Student: An aspartate stands out in this site, next to an arginine on a helical surface that mixes charged and greasy side chains. The target is a hemerythrin-like domain-containing protein from Flavihumibacter, and the design is a 63-residue minibinder.

Target: MQRAEALQPLSRQHKAALMTCLLVRKGVSRQAPIATIVDFIRKSWEQDIAPHMAAEENVLLPLLNSHPKGKAFAATILRDHDLIRTSITHLPMDGTNYRLLGDIADMLEQHIRYEERIVFQEMQAFIPADTLNKLHITESSTAPVCNTYPVHFWE

Starting binder: MEEEEELELMRELIEYFERVAERLVSIKSALGSSSPISRKFRSGMRQEYLLAAEYRAKAKAKR

Predicted structure:
């Protein structure tokens, strides 16, 4: 099923977030300095991921909650956002281990796949196209951190 | 509409909830013993496993 135009801004942001997850996993695999990986995650969170989650929570979740079939999706998204947010915002700069960094990247990736493969697919079926097209998701003109981070620790 | 599509959706949901629960167990272990954080992850883990079990039961009932 083709992605509805109204959801395409979120899907573009998901593509950047998946790249962020990939780079974290590469840094872990290469045993890059943990402080650098943590700095990359924190900057990606502040600039890219937190605003993306806020847009979903403020714009997408109310729409999902207005439909009986969407309520469980909205509850799961909100819960997973809170757990991911807590994981990232409680990262210690020098007490973290590679397993934790990899697990955060995997959890974020799994969540993005849940939204793309299940939530977006299902909501396009039970929400009328006219209603869906009223969503307005603001996109940043600033390139994501995964494209601009100066220390290529994943190489 | 089709029973096969519904069963496939249930399989995907079960997989997601179980994989998230596995991540939460690992993350909780790695973040250490902060009581409020540990409780949040335990609660999240329990909820994800409960959802997976519910969908497993529904899928078996359609066999």
């Amino acid at each position: 099923m083709q992605r509805a135009e109204a959801l395409q801004p979120l899907s573009r942001q998901h593509k950047a977030a998946l790249m962020t997850c990939l780079l974290v996993r590469k840094g872990v695999s290469r045993q890059a300095p943990i402080a650098t990986i943590v700095d990359f995650i924190r900057k990606s969170w502040e600039q890219d991921i937190a605003p993306h989650m806020a847009a979903e929570e403020n714009v997408l979740l109310p729409l999902l909650n207005s439909h009986p079939k969407g309520k469980a999706f909205a509850a799961t998204i909100l819960r997973d956002h809170d757990l991911i947010r807590t994981s990232i915002t409680h990262l210690p700069m020098d007490g973290t281990n590679y397993r934790l960094l990899g697990d955060i990247a995997d959890m974020l990736e799994q969540h993005i796949r849940y939204e793309e493969r299940i939530v977006f697919q299902e909501m396009q079926a039970f929400i009328p196209a006219d209603t869906l097209n009223k969503l307005h998701i603001t996109e940043s003109s600033t390139a994501p951190v995964c494209n601009t981070y100066p220390v290529h620790f994943w190489e | 509409m089709e029973e096969e599509e519904e069963l496939e959706l249930m399989r995907e949901l079960i997989e997601y909830f179980e994989r998230v629960a596995e991540r939460l167990v690992s993350i909780k272990s790695a973040l250490g013993s902060s009581s409020p954080i540990s409780r949040k992850f335990r609660s999240g883990m329990r909820q994800e496993y409960l959802l997976a079990a519910e969908y497993r039961a529904k899928a078996k009932a359609k066999r």

How do the two meet?

Tutor: Nothing here is measured in a lab: the structures are computed, and each effect is judged from a prediction of the interface. That aspartate is the target's D80, beside R79. The binder's first helix runs along target residues from L100 to E122, including the acidic pair D103 and D106. Its second helix lies against the stretch from R79 to H90.

Student: What does V20M do in the binder's first helix?

Tutor: It is predicted to be beneficial. Valine only grazes the target's D80 and Q110, whereas methionine rests against D80 and M107. The longer, flexible side chain probably fills space that valine cannot reach. Although the binder's L31 loses contact with the target's L100, this mutant becomes the running best.

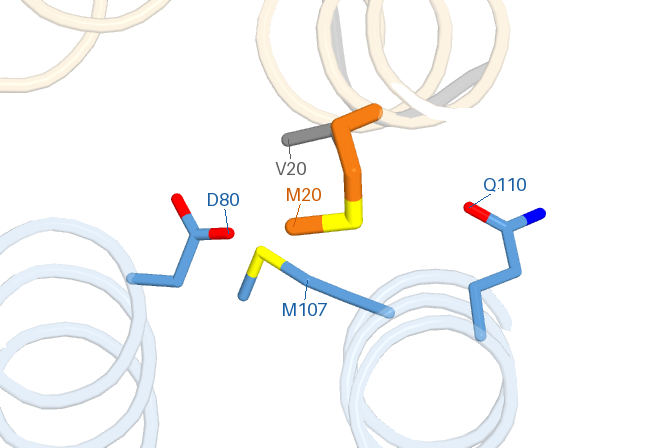
V20M near the target's D80, M107 and Q110, with the old side chain in gray, the new one in orange and target residues in blue. In every panel, a dashed line is a polar contact in that particular model; some don't hold up in repeat predictions, and the text doesn't count them.

Student: And Y16H with E48Y, one edit in each helix?

Tutor: This mutant is predicted to bind more tightly. Histidine keeps tyrosine's hydrogen bond to the target's D80, trades the one to H111 for one to Q110, and still lies against Y114. At binder position 48, glutamate holds a negative charge close to D80, while tyrosine hydrogen-bonds to it and leans on the target's R79 and L83. The binder's M20 also settles against Q110.

Replacing repulsion with a hydrogen bond plausibly helps, but neither edit is tested alone. Both join V20M in the running best.

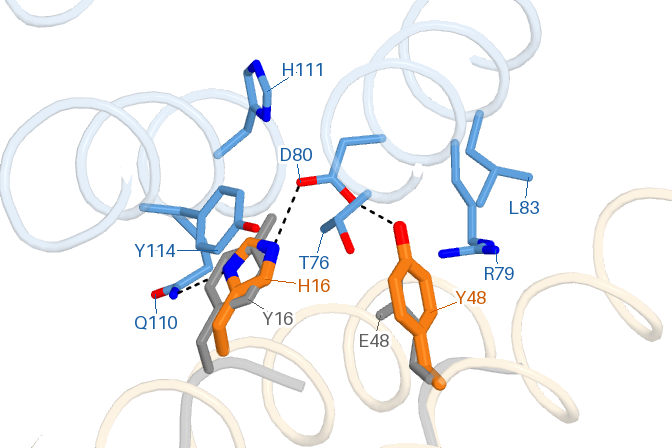
Y16H and E48Y with the target's R79, D80, L83, Q110, H111 and Y114.

Student: What about R23E and I27T, a turn apart in the first helix?

Tutor: Together they are predicted to be deleterious. Arginine forms salt bridges with the target's D103 and D106, and glutamate puts a like charge beside them. Isoleucine nestles among the target's L100, D103, I104 and M107, while the smaller, polar threonine only skims that patch. Repulsion, lost packing or both could be responsible, and neither edit is kept.

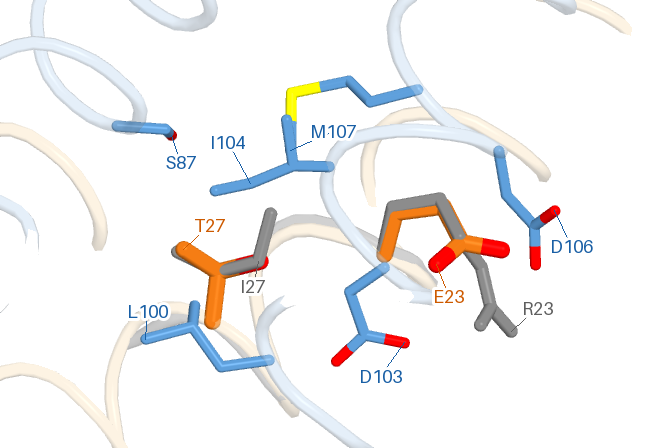
R23E and I27T with the target's L100, D103, I104, D106 and M107.

Student: Suppose we shorten two side chains, with E12A and I37V?

Tutor: The predicted effect is neutral. Alanine in the first helix still touches the target's I118, and valine in the second still meets T86 and H90. The trimmed atoms seem to contribute little. Neutral edits are not carried forward, so the running best stays as it is.

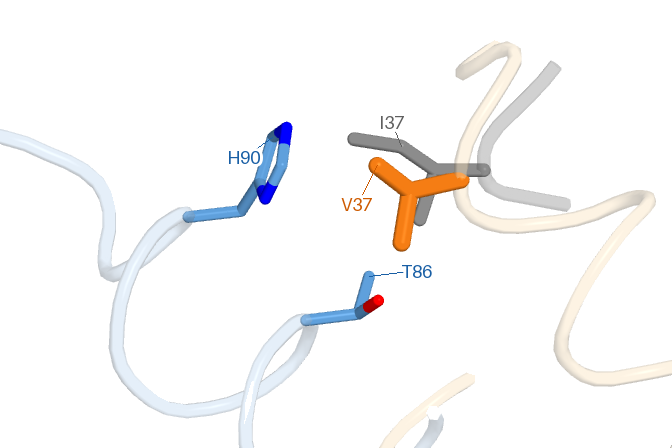
I37V beside the target's T86 and H90.

Student: How does R19K fare in the first helix?

Tutor: It is predicted to be neutral. Lysine lies against the target's Q110 just as arginine does. Both are long and positively charged, and this contact apparently needs nothing peculiar to arginine.

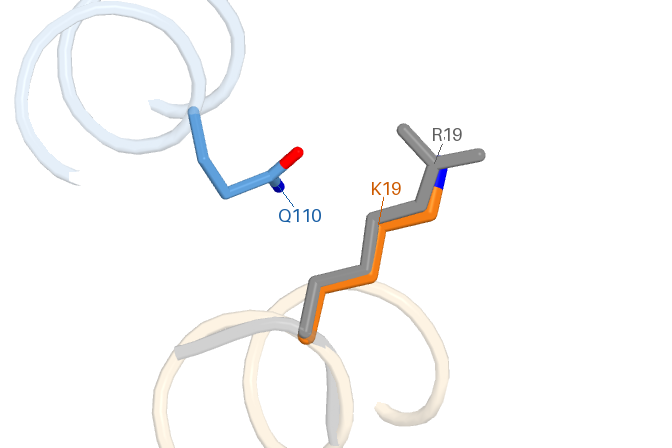
R19K beside the target's Q110.

Student: And if R19K comes with R23K?

Tutor: Predicted binding is about the same. The binder's K19 still meets the target's Q110, and K23 preserves the salt bridges to D103 and D106, though it loses arginine's contact with M107. The binder's S26 gains a hydrogen bond to the target's R99, with no evident net benefit. Lysine seems an adequate partner for the acidic pair.

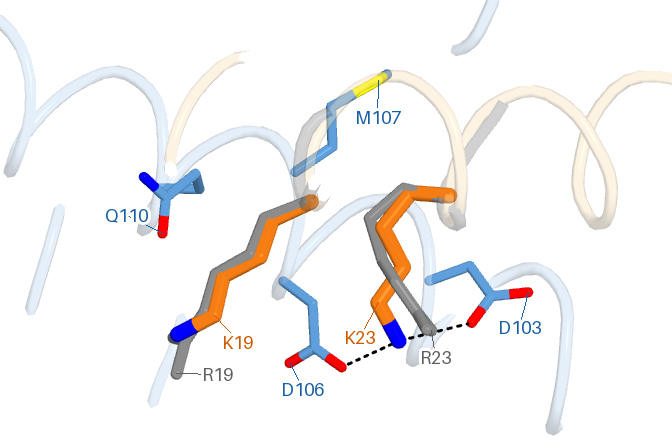
R19K and R23K with the target's D103, D106, M107 and Q110.

Student: What happens with Q47E and L51D, which add acids to the second helix?

Tutor: The pair is predicted to be neutral. Glutamine already rests on the target's R79, and leucine just brushes it. Both replacements form salt bridges with that arginine, while the binder's L24 slips off the target's M107. Charged groups give up favorable contact with water when they pair, which may explain why new salt bridges bring no gain.

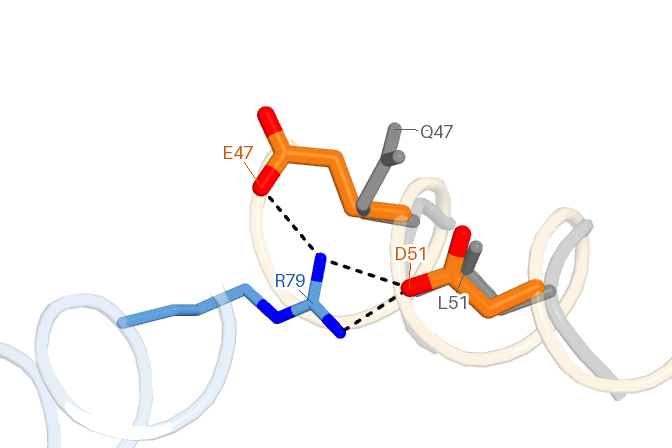
Q47E and L51D around the target's R79.

Student: Then R23K combined with Q47E?

Tutor: The prediction is essentially unchanged. Lysine takes over arginine's pairing with the target's D103 and D106. Glutamate keeps glutamine's contact with the target's R79 and adds a salt bridge. The charges are complementary on both helices, yet that offers no advantage over the running best.

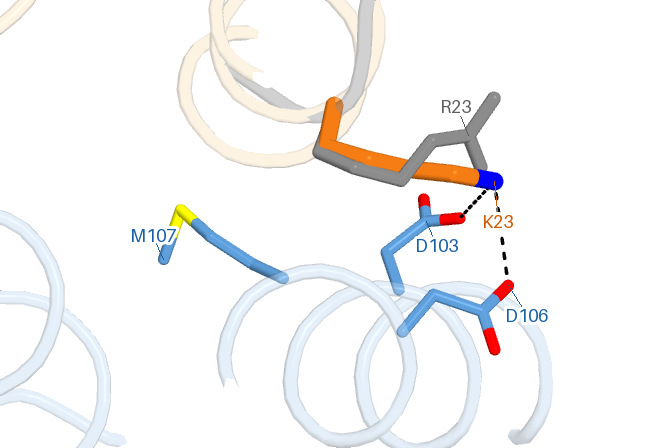
R23K with the target's D103, D106 and M107.

Student: What if R23F puts an aromatic ring there?

Tutor: That edit is predicted to be neutral. The salt bridges to the target's D103 and D106 disappear, and phenylalanine lies against D106, M107 and Q110. The binder's L24 also loses its contact with M107. Ring packing may make up for the lost pairing, or the salt bridges may be worth little. Either way, the model does not require a positive charge here.

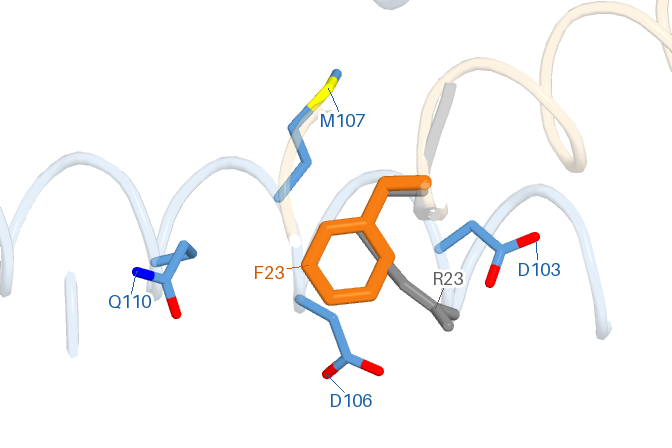
R23F with the target's D103, D106, M107 and Q110.

Student: How about E12D with R23K?

Tutor: This mutant is predicted to bind about as well as the running best. Aspartate is shorter than glutamate but still reaches the target's I118. Lysine keeps the salt bridges to D103 and D106, and here it touches M107 too. Both edits conserve charge and leave the contacts much as they are.

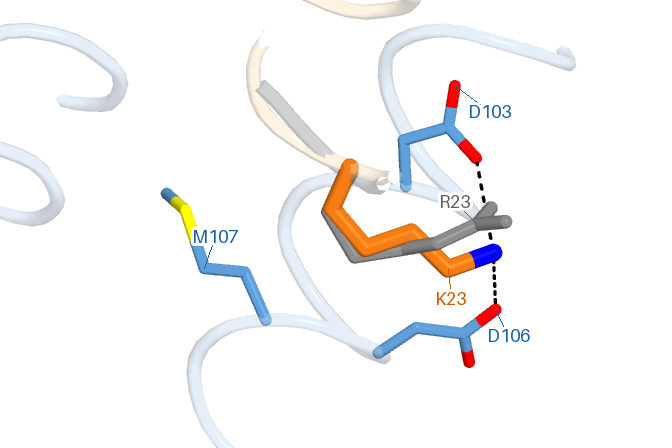
R23K alongside the target's D103, D106 and M107.

Student: What does L51D do on its own?

Tutor: Alone, it is predicted to be neutral. A glancing contact between leucine and the target's R79 becomes a salt bridge. With no second edit to mask a benefit, this suggests that an extra charge pair at this spot adds little.

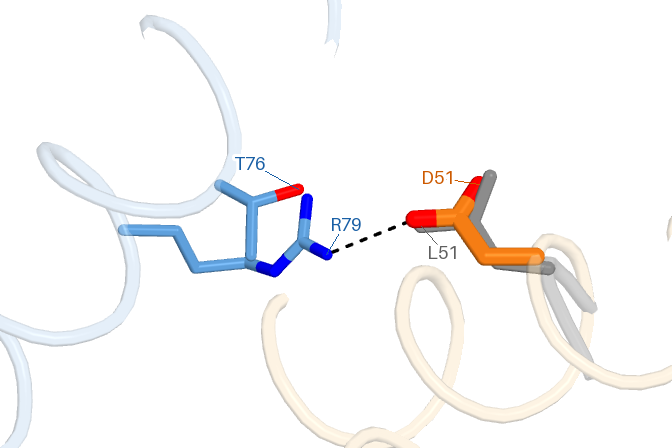
L51D near the target's T76 and R79.

Student: And E12W with Y48G, enlarging one side chain and removing another?

Tutor: The mutant is predicted to bind much more weakly. Tryptophan touches the target's I118, as glutamate does. Glycine makes no lasting contact with the target, so tyrosine's hydrogen bond to D80 and its packing against R79 and L83 are gone. Glycine also tends to destabilize helices. Y48G is the likelier cause, though this pair cannot clear the tryptophan.

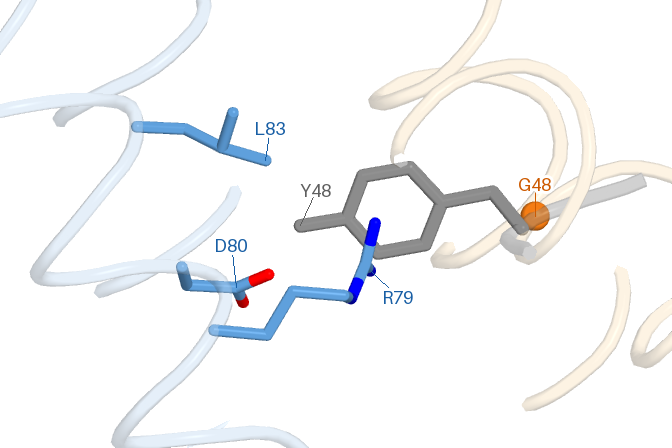
Y48G with the target's R79, D80 and L83.

Student: What comes of F17H and R23K, both in the first helix?

Tutor: No real change is predicted. Phenylalanine and histidine each only graze the target's T76, so there is probably little contact to lose at binder position 17. Lysine again stands in for arginine against the target's D103, D106 and M107.

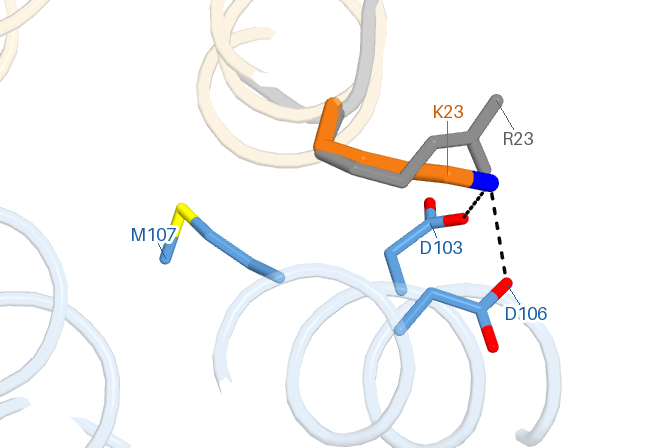
R23K facing the target's D103, D106 and M107.

Student: What about M20A together with R23E?

Tutor: That combination is predicted to be strongly deleterious. Methionine spans the target's D80, M107 and Q110, whereas alanine holds on to none of them. Glutamate again replaces attraction to D103 and D106 with repulsion. The loss fits the earlier gain from V20M, but R23E is never tested alone, so the blame cannot be divided.

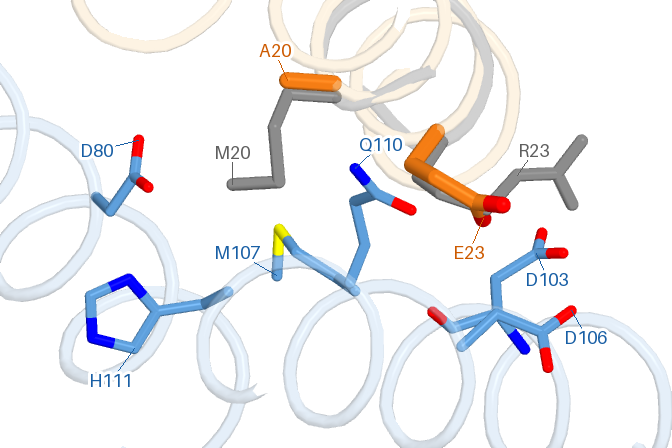
M20A and R23E with the target's D80, D103, D106, M107 and Q110.

Student: And E12D with R23P, which puts proline in the first helix?

Tutor: The outcome is predicted to be neutral. Aspartate retains the contact with the target's I118. Proline touches D103 and M107 but forms no salt bridges. Elsewhere, the binder's M20 gains the target's H111, while the binder's I27 and K40 lose the target's I104 and L83, respectively.

Proline usually strains a helix, and the contacts do not explain why it is tolerated. The result does reinforce the idea that arginine's salt bridges are dispensable.

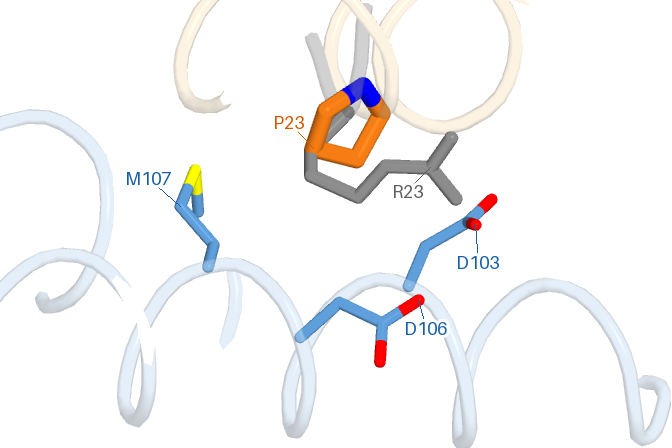
R23P with the target's D103, D106 and M107.

Student: How does the neighboring position take L24F?

Tutor: Predicted binding holds about steady. Phenylalanine sits against the target's L83 and M107, the same hydrophobic partners that leucine has. Other contacts shift: the binder's Y48 adds packing against the target's D80, while the binder's I27, A30 and K40 lose the target's I104, L100 and D82, respectively. The ring seems to be accommodated without improving the overall fit.

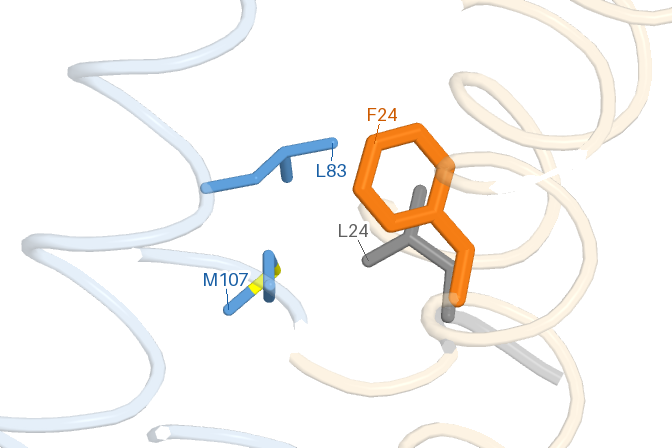
L24F with the target's L83 and M107.

Student: What does Y48R do in the second helix?

Tutor: It is predicted to be strongly deleterious. Arginine might look like a partner for the target's D80, but it finds no stable contact, and tyrosine's hydrogen bond and packing vanish. Repulsion from the target's R79 is one possible reason. The wider interface shifts too: the binder's L13 moves from the target's I118 to T76, and the binder's I37 leaves the target's H90.

This single edit isolates the importance of position 48. An uncharged ring with a hydroxyl appears well suited to sit between the opposite charges of R79 and D80.

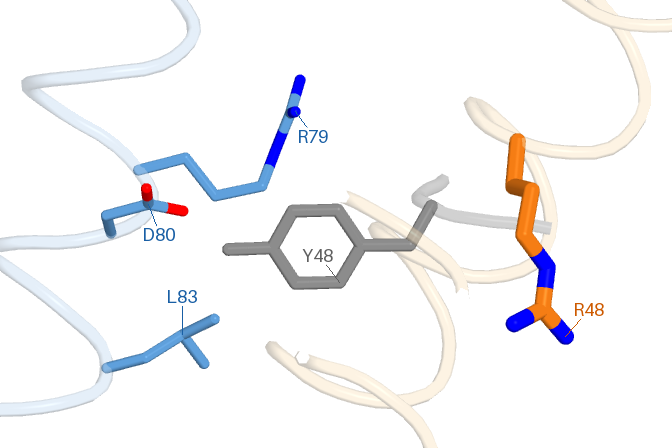
Y48R with the target's R79, D80 and L83.

Student: What about reversing a charge in that helix with K40E?

Tutor: The reversal is predicted to be neutral. Lysine's salt bridge to the target's D82 is lost, but glutamate still lies against L83 and T86 and hydrogen-bonds to T86. Those retained contacts may matter more than the sign of the charge.

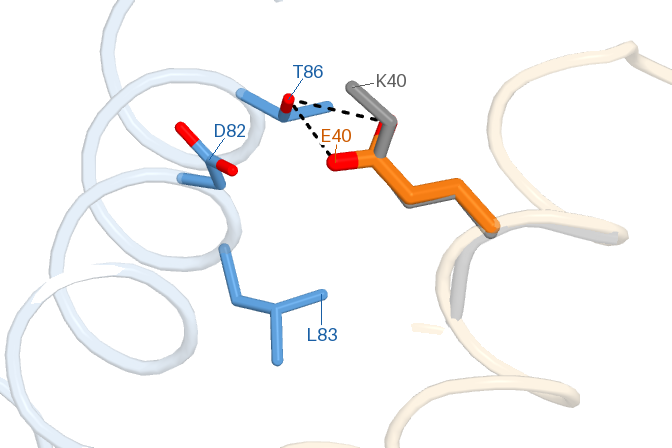
K40E with the target's D82, L83 and T86.

Student: And L9K, early in the first helix?

Tutor: It makes no appreciable difference to predicted binding. Leucine rests against the target's E122, and lysine keeps that contact while adding a salt bridge. The pair lies at the end of the interface, where water probably weakens the attraction.

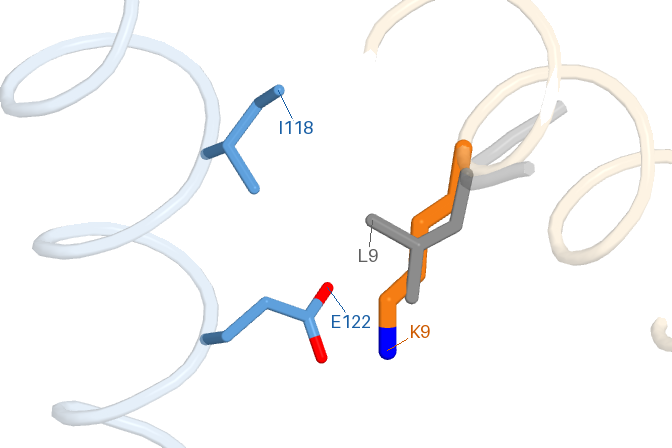
L9K near the target's I118 and E122.

Student: Which design comes out best overall?

Tutor: The one carrying V20M, Y16H and E48Y. It is predicted to bind far more tightly than the starting design, and its interface is modelled with confidence.

Final binder: MEEEEELELMRELIEHFERMAERLVSIKSALGSSSPISRKFRSGMRQYYLLAAEYRAKAKAKR

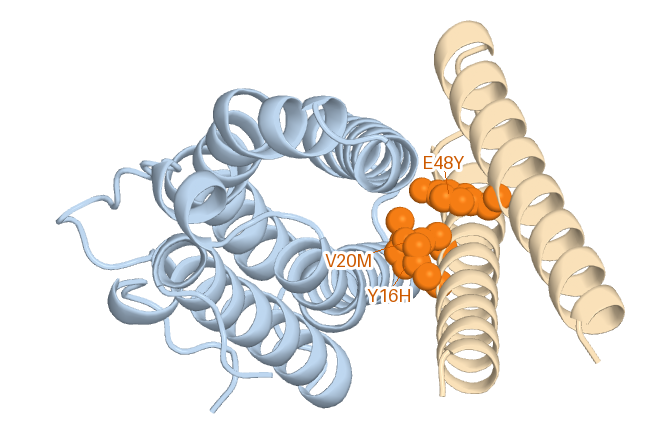
The whole final complex, with the target in pale blue, the binder in pale orange and the side chains that differ from the start as orange spheres.

Student: So what does this target want from a binder?

Tutor: The predictions favor close, uncharged company for the target's D80. At binder position 20, that means a long hydrophobic side chain such as methionine, which also reaches the target's M107. At position 48 it means tyrosine, which hydrogen-bonds to D80 while covering R79 and L83. Histidine at binder position 16 bonds to the target's D80 and Q110, though its own contribution is not isolated.

Around that center, the binder's L24, I27 and F41 supply hydrophobic contact with the target's L83, L100, I104 and M107, and phenylalanine also serves at 24. Binder position 23 accepts positive or uncharged side chains. Positions 9, 12, 17, 19, 37, 40, 47 and 51 tolerate some change, and added salt bridges to the target's R79 or E122 bring no predicted gain.

The predictions argue most clearly against arginine at binder position 48. With less certainty, since these edits come in pairs, they also disfavor glycine at 48, alanine at 20, threonine at 27, and glutamate at 23, where it faces the target's D103 and D106.